# Tuning a nanobody against a LuxR C-terminal-related transcriptional regulator

Target, a LuxR C-terminal-related transcriptional regulator from Desulfovibrionaceae: MRVIASELATNISELTLTSRGKEVFELALEGKTISEISKLLCISFSGVLRHREKMLEENACHSMNELIAKYYGLFSSSSETTHCTGN

Starting nanobody, numbered sequentially along the chain: QVQLVESGGGLVQAGGSLRLSCAASGRTDSINLMGWFRQAPGKEREFVAVVDWSDGITDYAHSVKGRFTISRDNAKNTVYLQMNSLKPEDTAVYYCAVDQYDDGGYAQLYWGQGTQVTVSS

Computed backbone of the complex, before any changes:
């Protein structure tokens, strides 16, 4: 659905991410490990860890699970106008 | 969830050595990477060393290269940090960390309670 695709693209832009941080986050959403991200982006383990820590800090999250939930929450929230009607 | 128990911290004179250990228990079937971070008073927690659980490739903070050696024992789900040529600036709480998959299939770090290392001049 065209509306859903537009809302999905908008959702990722609502997170505070650097250009490199976005690449790390997208790979994390695919279930990639630190080692896999390191190889795919040609950065050290410590570099991947630093990007993950920075994105958590800048988005007021304490874990990757929380950040991922925030990302999906933005998608859910942007697709509903009356969700809090007693559900 | 995984549980991490650190040991081996203590007080040592500059130039001395310590060996830290961290044993993982509970959920240990999806460990991707284990390692060590440290936090000195008034500073942010910083990376020290990690080892990939499958192939043994390591990475070190620049400040500890050549002095610290990380190693693993996969059979015991244990990571070690051999710390040689210790300096007062190495004084910190050292935290064990493990990167592993959660129930949702996403990799995330889990932390131990930390062990104090104090290096006196």
């Amino acid at each position: 659905m065209r509306v859903i695709a537009s809302e999905l693209a908008t959702n990722i832009s609502e997170l505070t991410l650097t250009s490199r941080g976005k690449e790390v986050f997208e790979l994390a959403l695919e279930g990639k490990t630190i080692s896999e991200i390191s190889k795919l982006l040609c950065i050290s383990f410590s570099g991947v860890l630093r990007h993950r820590e920075k994105m958590l800090e800048e988005n007021a999250c304490h874990s990757m699970n929380e950040l991922i939930a925030k990302y999906y929450g933005l998608f859910s929230s942007s697709s509903e106008t009356t969700h809090c009607t007693g559900n | 969830q995984v549980q991490l128990v650190e040991s081996g911290g203590g007080l040592v004179q500059a130039g001395g050595s310590l060996r830290l250990s961290c044993a993982a228990s509970g959920r240990t079937d999806s460990i991707n990477l284990m390692g060590w971070f440290r936090q000195a008073p008034g500073k942010e927690r910083e990376f020290v060393a990690v080892v990939d659980w499958s192939d043994g490739i390591t990475d070190y903070a620049h400040s500890v290269k050549g002095r610290f050696t990380i190693s693993r024992d996969n059979a015991k789900n244990t990571v070690y940090l051999q710390m040689n040529s210790l300096k007062p600036e190495d004084t910190a709480v050292y935290y064990c960390a493990v990167d592993q998959y959660d129930d949702g299939g996403y990799a995330q770090l889990y932390w131990g309670q930390g062990t104090q290392v104090t290096v006196s001049s």

All structures and effects here were computed, and none was confirmed by experiment.

## 1. D99T and Y101W

Both mutations fell in the binder's CDR3. D99 had packed on target I34 and formed a salt bridge with target R52, while Y101 lay against target G31 and T33, hydrogen bonding to the G31 backbone.

The pair was predicted to impair binding severely, and no reliable pose emerged. Losing the charge opposite R52 or fitting in a bulkier ring could each have been responsible.

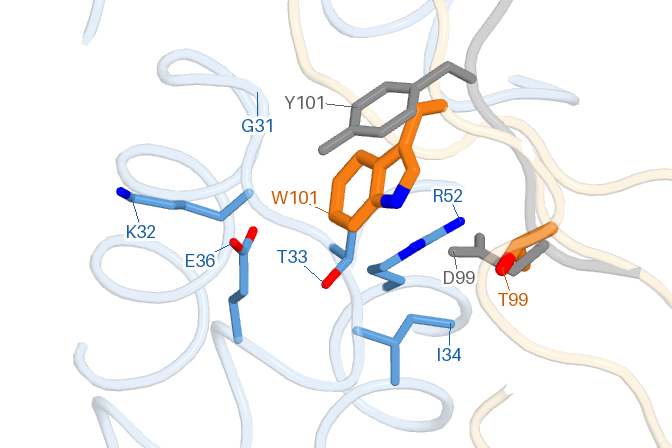
D99T and Y101W overlaid on the parent pose near target G31, T33, I34 and R52, with old side chains gray, new ones orange and target residues blue. Only one of the repeated predictions is pictured each time, with dashes for its possible hydrogen bonds; a bond that most other predictions lack is treated as absent in the text.

## 2. V50N and D59N

In CDR2, V50 and D59 both rested on target F45. D59 also hydrogen bonded to the backbone of target F45 and S46, and to the S46 side chain.

Predicted binding fell sharply, leaving the placement uncertain. An amide at 50 probably suited the phenyl ring poorly, and neutral asparagine may have accepted hydrogen bonds less strongly than aspartate.

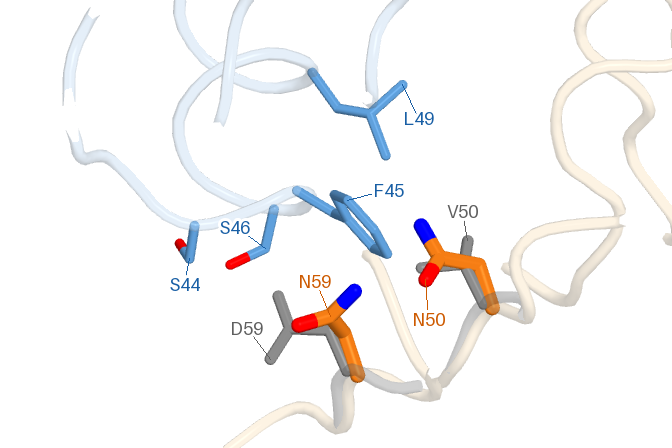
V50N and D59N overlaid on the parent pose beside target F45 and S46.

## 3. A107I and L109Y

CDR3 residue A107 only grazed target K32, T33, R52 and M64, and L109 packed against target L49.

This mutant was predicted to impair binding heavily and had no dependable pose. Both side chains grew, so crowding was a plausible cause.

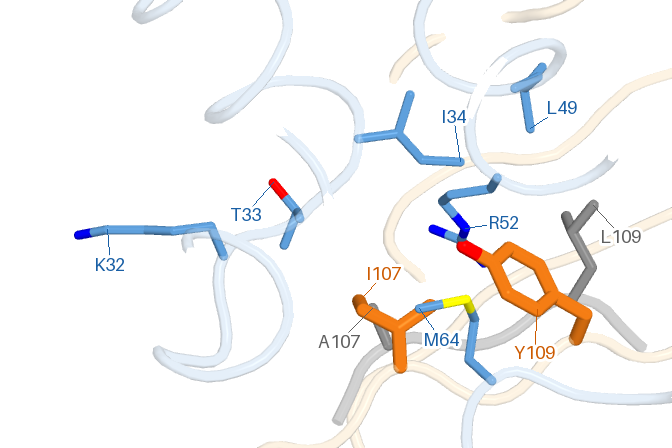
A107I and L109Y overlaid on the parent pose near target T33, L49 and R52.

## 4. D99E and Y106E

These mutations lengthened the acid paired with target R52 and replaced the CDR3 tyrosine lying on target L29 and I68.

Together they were predicted to impair binding greatly, with no convincing complex. Since D99E kept its charge, the likelier culprit was a carboxylate facing two hydrophobic side chains at 106.

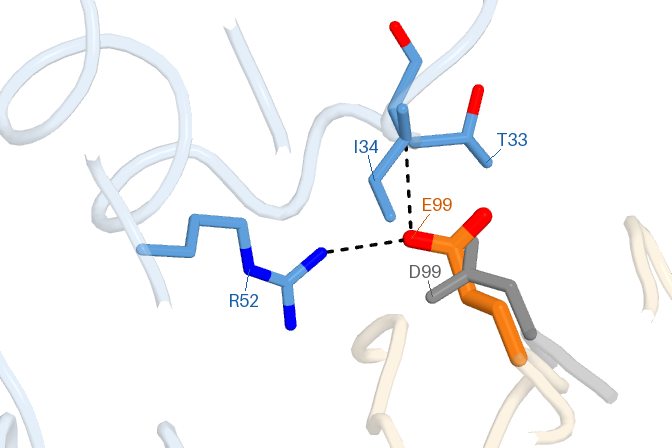
D99E with target T33, I34 and R52.

## 5. G105A, Y106R and A107S

This mutant changed Y106, the binder's contact with target L29 and I68, along with both neighbors. G105 had brushed target G31, and A107 had only glancing contacts.

A large loss of binding was predicted, and the pose was unresolved. Arginine may have replaced the ring poorly, or losing glycine may have strained the loop.

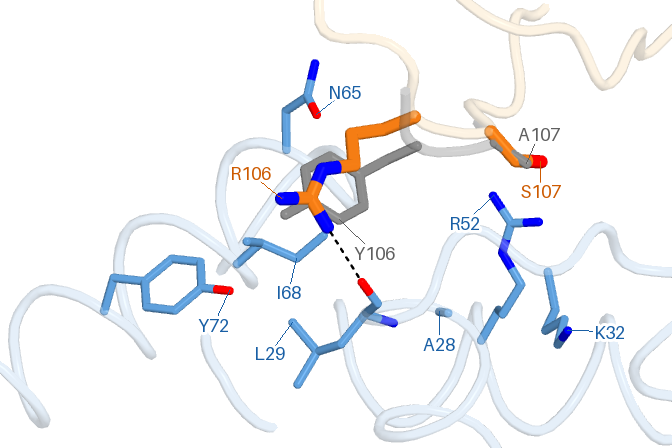
Y106R and A107S near target L29, R52 and I68.

## 6. D52W, A107D and L109W

CDR2 residue D52 hydrogen bonded to target S35 and touched target F45. In CDR3, A107 sat loosely near target R52, and L109 met target L49.

The combination was predicted to impair binding badly and gave no trustworthy pose. The tryptophans may have been too large, and any attraction between D107 and R52 was evidently insufficient.

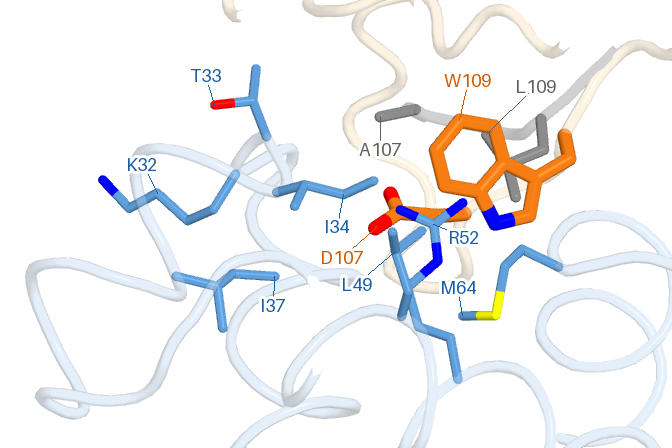
A107D and L109W overlaid on the parent pose near target I34, L49 and R52.

## 7. Y101F, Y106E and A107L

Binder Y101, beside target G31 and T33, lost its hydroxyl. Y106, on target L29 and I68, became an acid, and the lightly engaged A107 grew.

Binding was predicted to suffer greatly, with no settled pose. Y106E and a larger residue at 107 had each appeared in an earlier setback, so Y101F could not be judged separately.

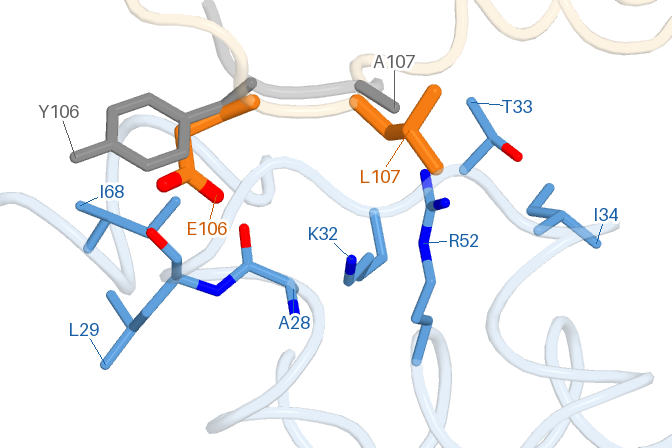
Y106E and A107L overlaid on the parent pose near target L29, T33 and I68.

## 8. D102E and G105A

CDR3 residue D102 hydrogen bonded to target N65, and G105 skimmed target G31. Each mutation added a single carbon.

The mutant was predicted to impair binding, though less drastically than the earlier ones. Its pose was also unreliable. The longer acid may have missed N65, or the loop may have needed glycine's flexibility.

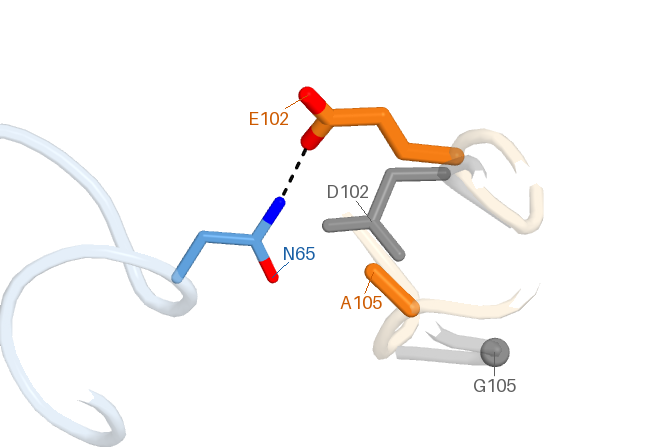
D102E and G105A with target N65.

## 9. D55K and Y101K

CDR2 residue D55 formed a salt bridge with target K39. CDR3 residue Y101 packed on target G31 and T33 and bonded to the G31 backbone.

The two lysines were predicted to improve binding, and this mutant became the parent sequence. K101 kept the G31 hydrogen bond and the T33 contact, while binder Q108 gained packing on target N65. K55 now sat near the like-charged K39, which suggested that the salt bridge was dispensable and that the benefit came from K101, although neither mutation was tested alone.

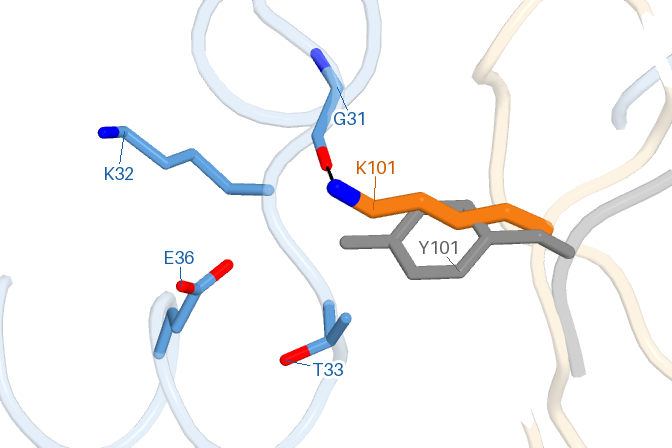
Y101K beside target G31, K32, T33 and E36.

## 10. K55S, D99E and L109M

In the parent sequence, K55 faced target K39, D99 touched target I34 and paired with target R52, and L109 packed on target L49.

Binding was predicted to improve, so all three mutations were carried forward. S55 made no lasting contact, removing the like-charge pairing. E99 kept the I34 packing and R52 salt bridge while also reaching target T33 and the I34 backbone. M109 stayed on L49, and the backbone of binder A107 gained a hydrogen bond to R52. Less repulsion and a longer reach both plausibly helped. This also pointed to Y106E as the problem in mutant 4.

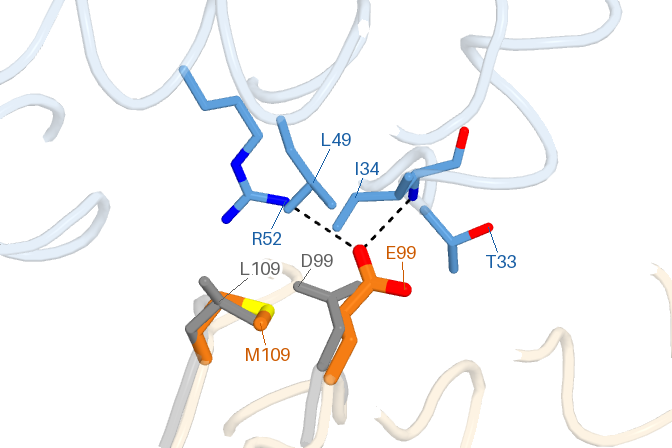
D99E and L109M among target T33, I34, L49 and R52.

## 11. L33V, E99V and Y106W

CDR1 residue L33 packed on target I34 and F45. Binder E99 engaged target T33, I34 and R52, and Y106 covered target L29 and I68.

The prediction was a steep drop in binding, without a credible pose. Valine offered less reach at 33 and no side-chain hydrogen bonding at 99, and tryptophan may have fitted poorly at 106. Any of these could have mattered.

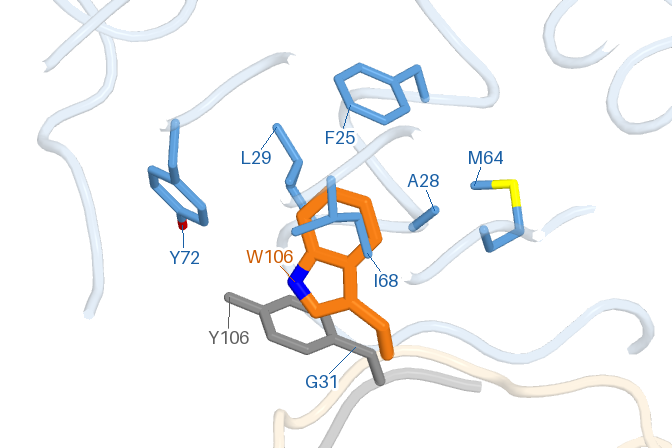
Y106W overlaid on the parent pose near target L29, I68 and Y72.

## 12. L33V, G105A and Y106D

This mutant shortened binder L33, which lay on target I34 and F45, and changed G105 beside target G31. It also put an acid in place of the ring on target L29 and I68.

It was predicted to impair binding markedly and could not be placed with confidence. As with glutamate, charge at 106 probably mismatched the hydrophobic patch, though the other mutations may have contributed.

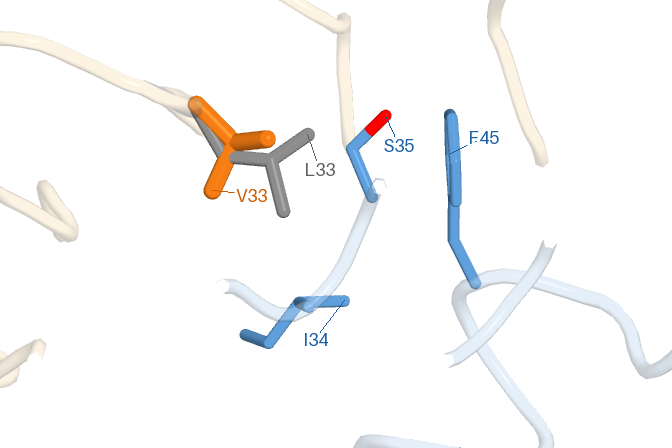
L33V overlaid on the parent pose near target I34, S35 and F45.

## 13. N32Y and M109L

CDR1 residue N32 packed on target T33. M109, on target L49, reverted to the starting leucine.

These mutations were predicted to improve binding and gave the new parent sequence. Y32 still packed on T33, perhaps with a broader surface, while L109 only brushed target I34, L49 and R52. Framework R45 gained a salt bridge with target E53, but binder D52 lost its hydrogen bond to target S35 and E99 lost its salt bridge to R52. The interface seemed to have shifted, and neither mutation could take sole credit.

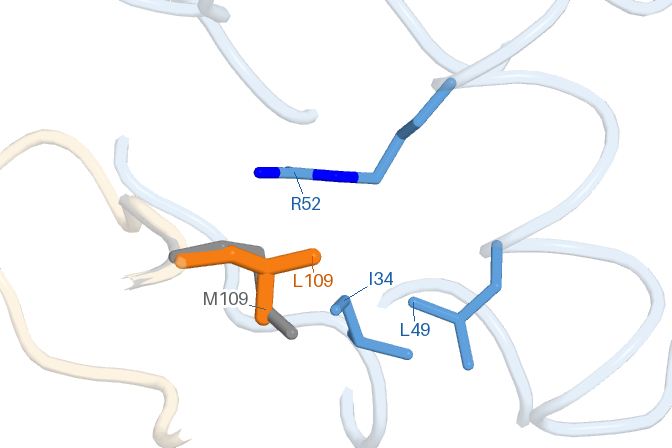
M109L near target I34, L49 and R52.

## 14. L33I and Q108W

Binder L33 rested on target I34 and F45. Q108, in CDR3, packed on target M64 and N65 and hydrogen bonded to the N65 backbone.

A major loss of binding was predicted. W108 found no stable partner, and I33 now touched target F45, S46 and L49. The salt bridge to target E53 and the A107 backbone bond to target R52 both disappeared. The nanobody had apparently moved, possibly because tryptophan could not replace glutamine's anchoring.

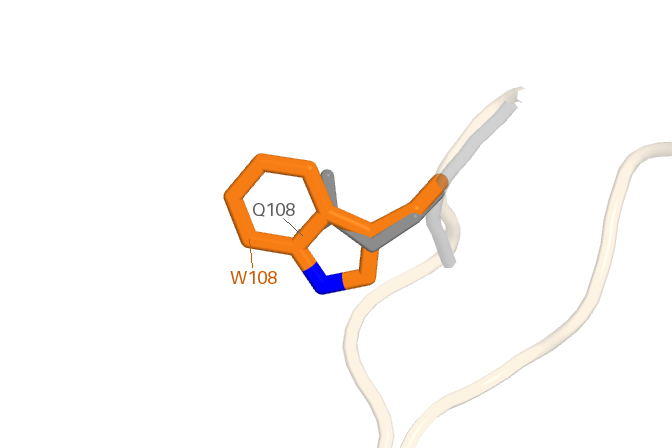
Q108W, with the parent binder overlaid on the new pose and no target residue close enough to draw.

## 15. I57G, Y106S and Q108T

CDR2 residue I57 packed on target F45. Binder Y106 lay on target L29 and I68, by now also hydrogen bonding to target Y72, and Q108 held target M64 and N65.

The trio was predicted to impair binding substantially. All three smaller residues made only faint contact, probably because they could no longer reach. New packing between binder A107 and target T33 did not compensate.

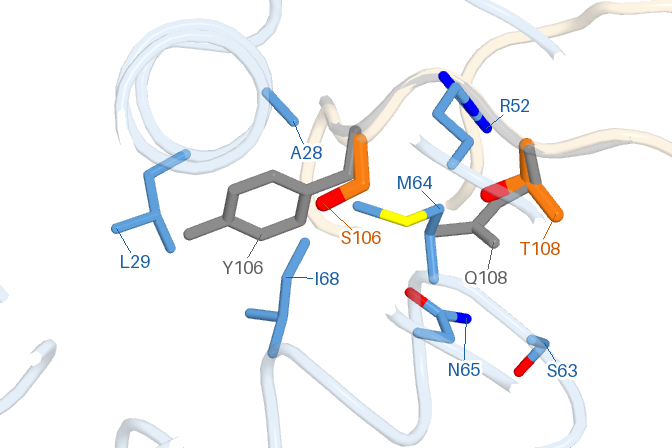
Y106S and Q108T near target L29, M64, N65 and I68.

## 16. D59P and Y106F

Binder D59 hydrogen bonded to the target's F45 backbone and to S46. Y106 combined packing on target L29 and I68 with a hydrogen bond to target Y72.

This mutant was predicted to bind far more weakly. P59 still touched F45 and F106 kept its packing, but both positions lost their hydrogen bonds, and binder I57 left F45. Binder D52 regained its bond to target S35, and L109 packed on target I34. The missing polar anchors likely outweighed those gains, and proline may also have distorted the backbone.

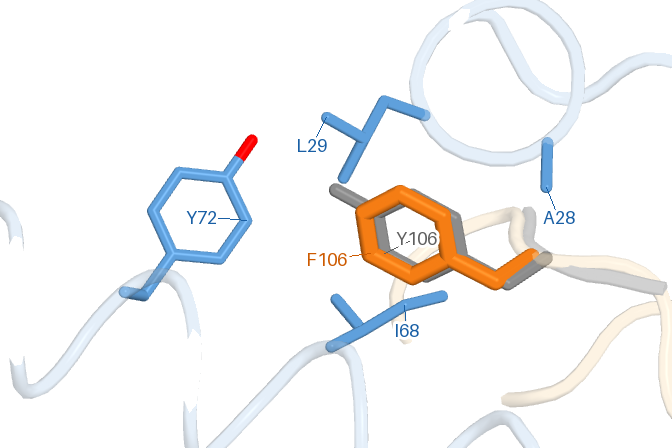
Y106F with target L29, I68 and Y72.

## 17. Y32R, L33F and A107L

In CDR1, Y32 packed on target T33, and L33 on target I34 and F45. The A107 backbone bonded to target R52.

The mutations were predicted to impair binding severely, and no firm pose was found. Extra bulk at 33 or 107 may have crowded the interface, and R32 added positive charge near target K32.

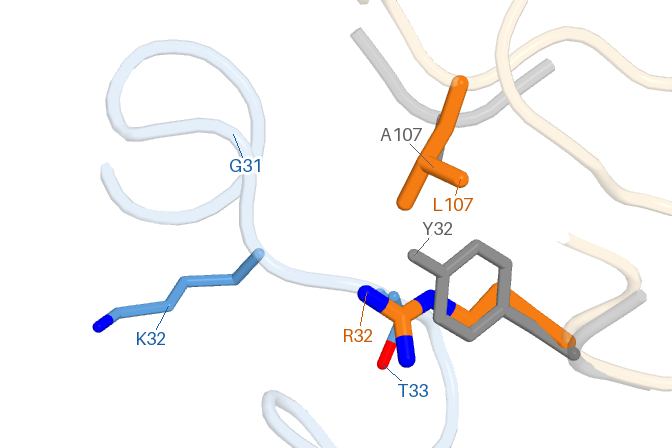
Y32R and A107L overlaid on the parent pose near target G31, K32 and T33.

## 18. Y32W and Y106S

Two binder tyrosines were replaced: Y32 on target T33, and Y106 against target L29, I68 and Y72.

Predicted binding was much poorer. W32 kept the T33 contact, but S106 traded the ring's interactions for a hydrogen bond to target N65. Binder A107 lost its bond to target R52, while D52, A107 and L109 picked up contacts with target S35, T33 and I34, respectively. Uncovering the hydrophobic patch was the likeliest cost.

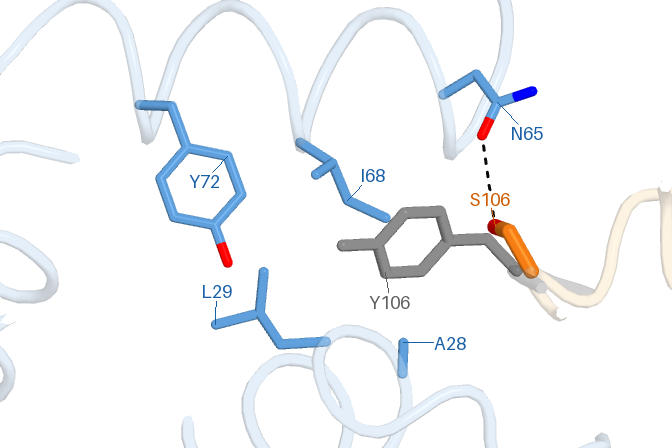
Y106S near target L29, N65, I68 and Y72.

## 19. Y32L and L109V

Binder Y32 packed on target T33, while L109 lightly touched target I34, L49 and R52.

The pair was predicted to impair binding strongly. Both new residues had the same partners as before, so the contacts did not explain the drop.

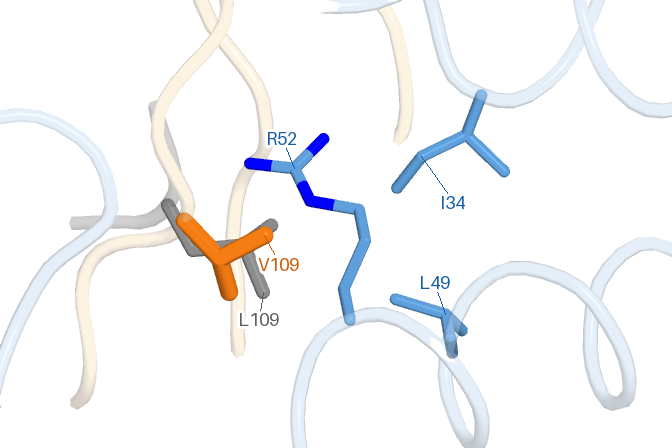
L109V near target I34, L49 and R52.

## What the predictions favor

The best design was mutant 13, which carried N32Y, D55S, D99E and Y101K. It had a confidently modelled interface and was predicted to bind far better than the start.

Final sequence: QVQLVESGGGLVQAGGSLRLSCAASGRTDSIYLMGWFRQAPGKEREFVAVVDWSSGITDYAHSVKGRFTISRDNAKNTVYLQMNSLKPEDTAVYYCAVEQKDDGGYAQLYWGQGTQVTVSS

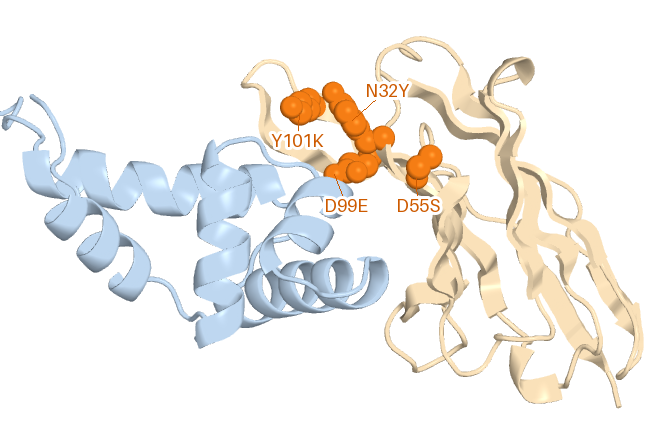
The final complex, with the target pale blue, the binder pale orange and the side chains changed from the start as orange spheres.

The predictions favor hydrophobic cover for target F45 and L49, supplied by binder L33, V50 and I57 and by framework F37 and F47. Next to that patch, they favor an aspartate at binder 59 to hydrogen bond with target S46 and the nearby backbone.

In CDR3, they favor tyrosine at 106, with its ring on target L29 and I68 and its hydroxyl available to Y72, and glutamine at 108 against target M64 and N65. Around target G31, T33 and I34, the preferred binder residues were Y32, E99 and K101. A neutral serine at 55 avoided facing target K39 with a like charge. The salt bridges to target K39 and R52 proved dispensable, while binder R45 ended up paired with target E53.

The predictions argue against replacing binder Y106, L33 or G105, adding bulk at 107, or placing an aromatic ring at 108 or 109. Every mutant changed several positions at once, so these preferences remain inferences from combinations.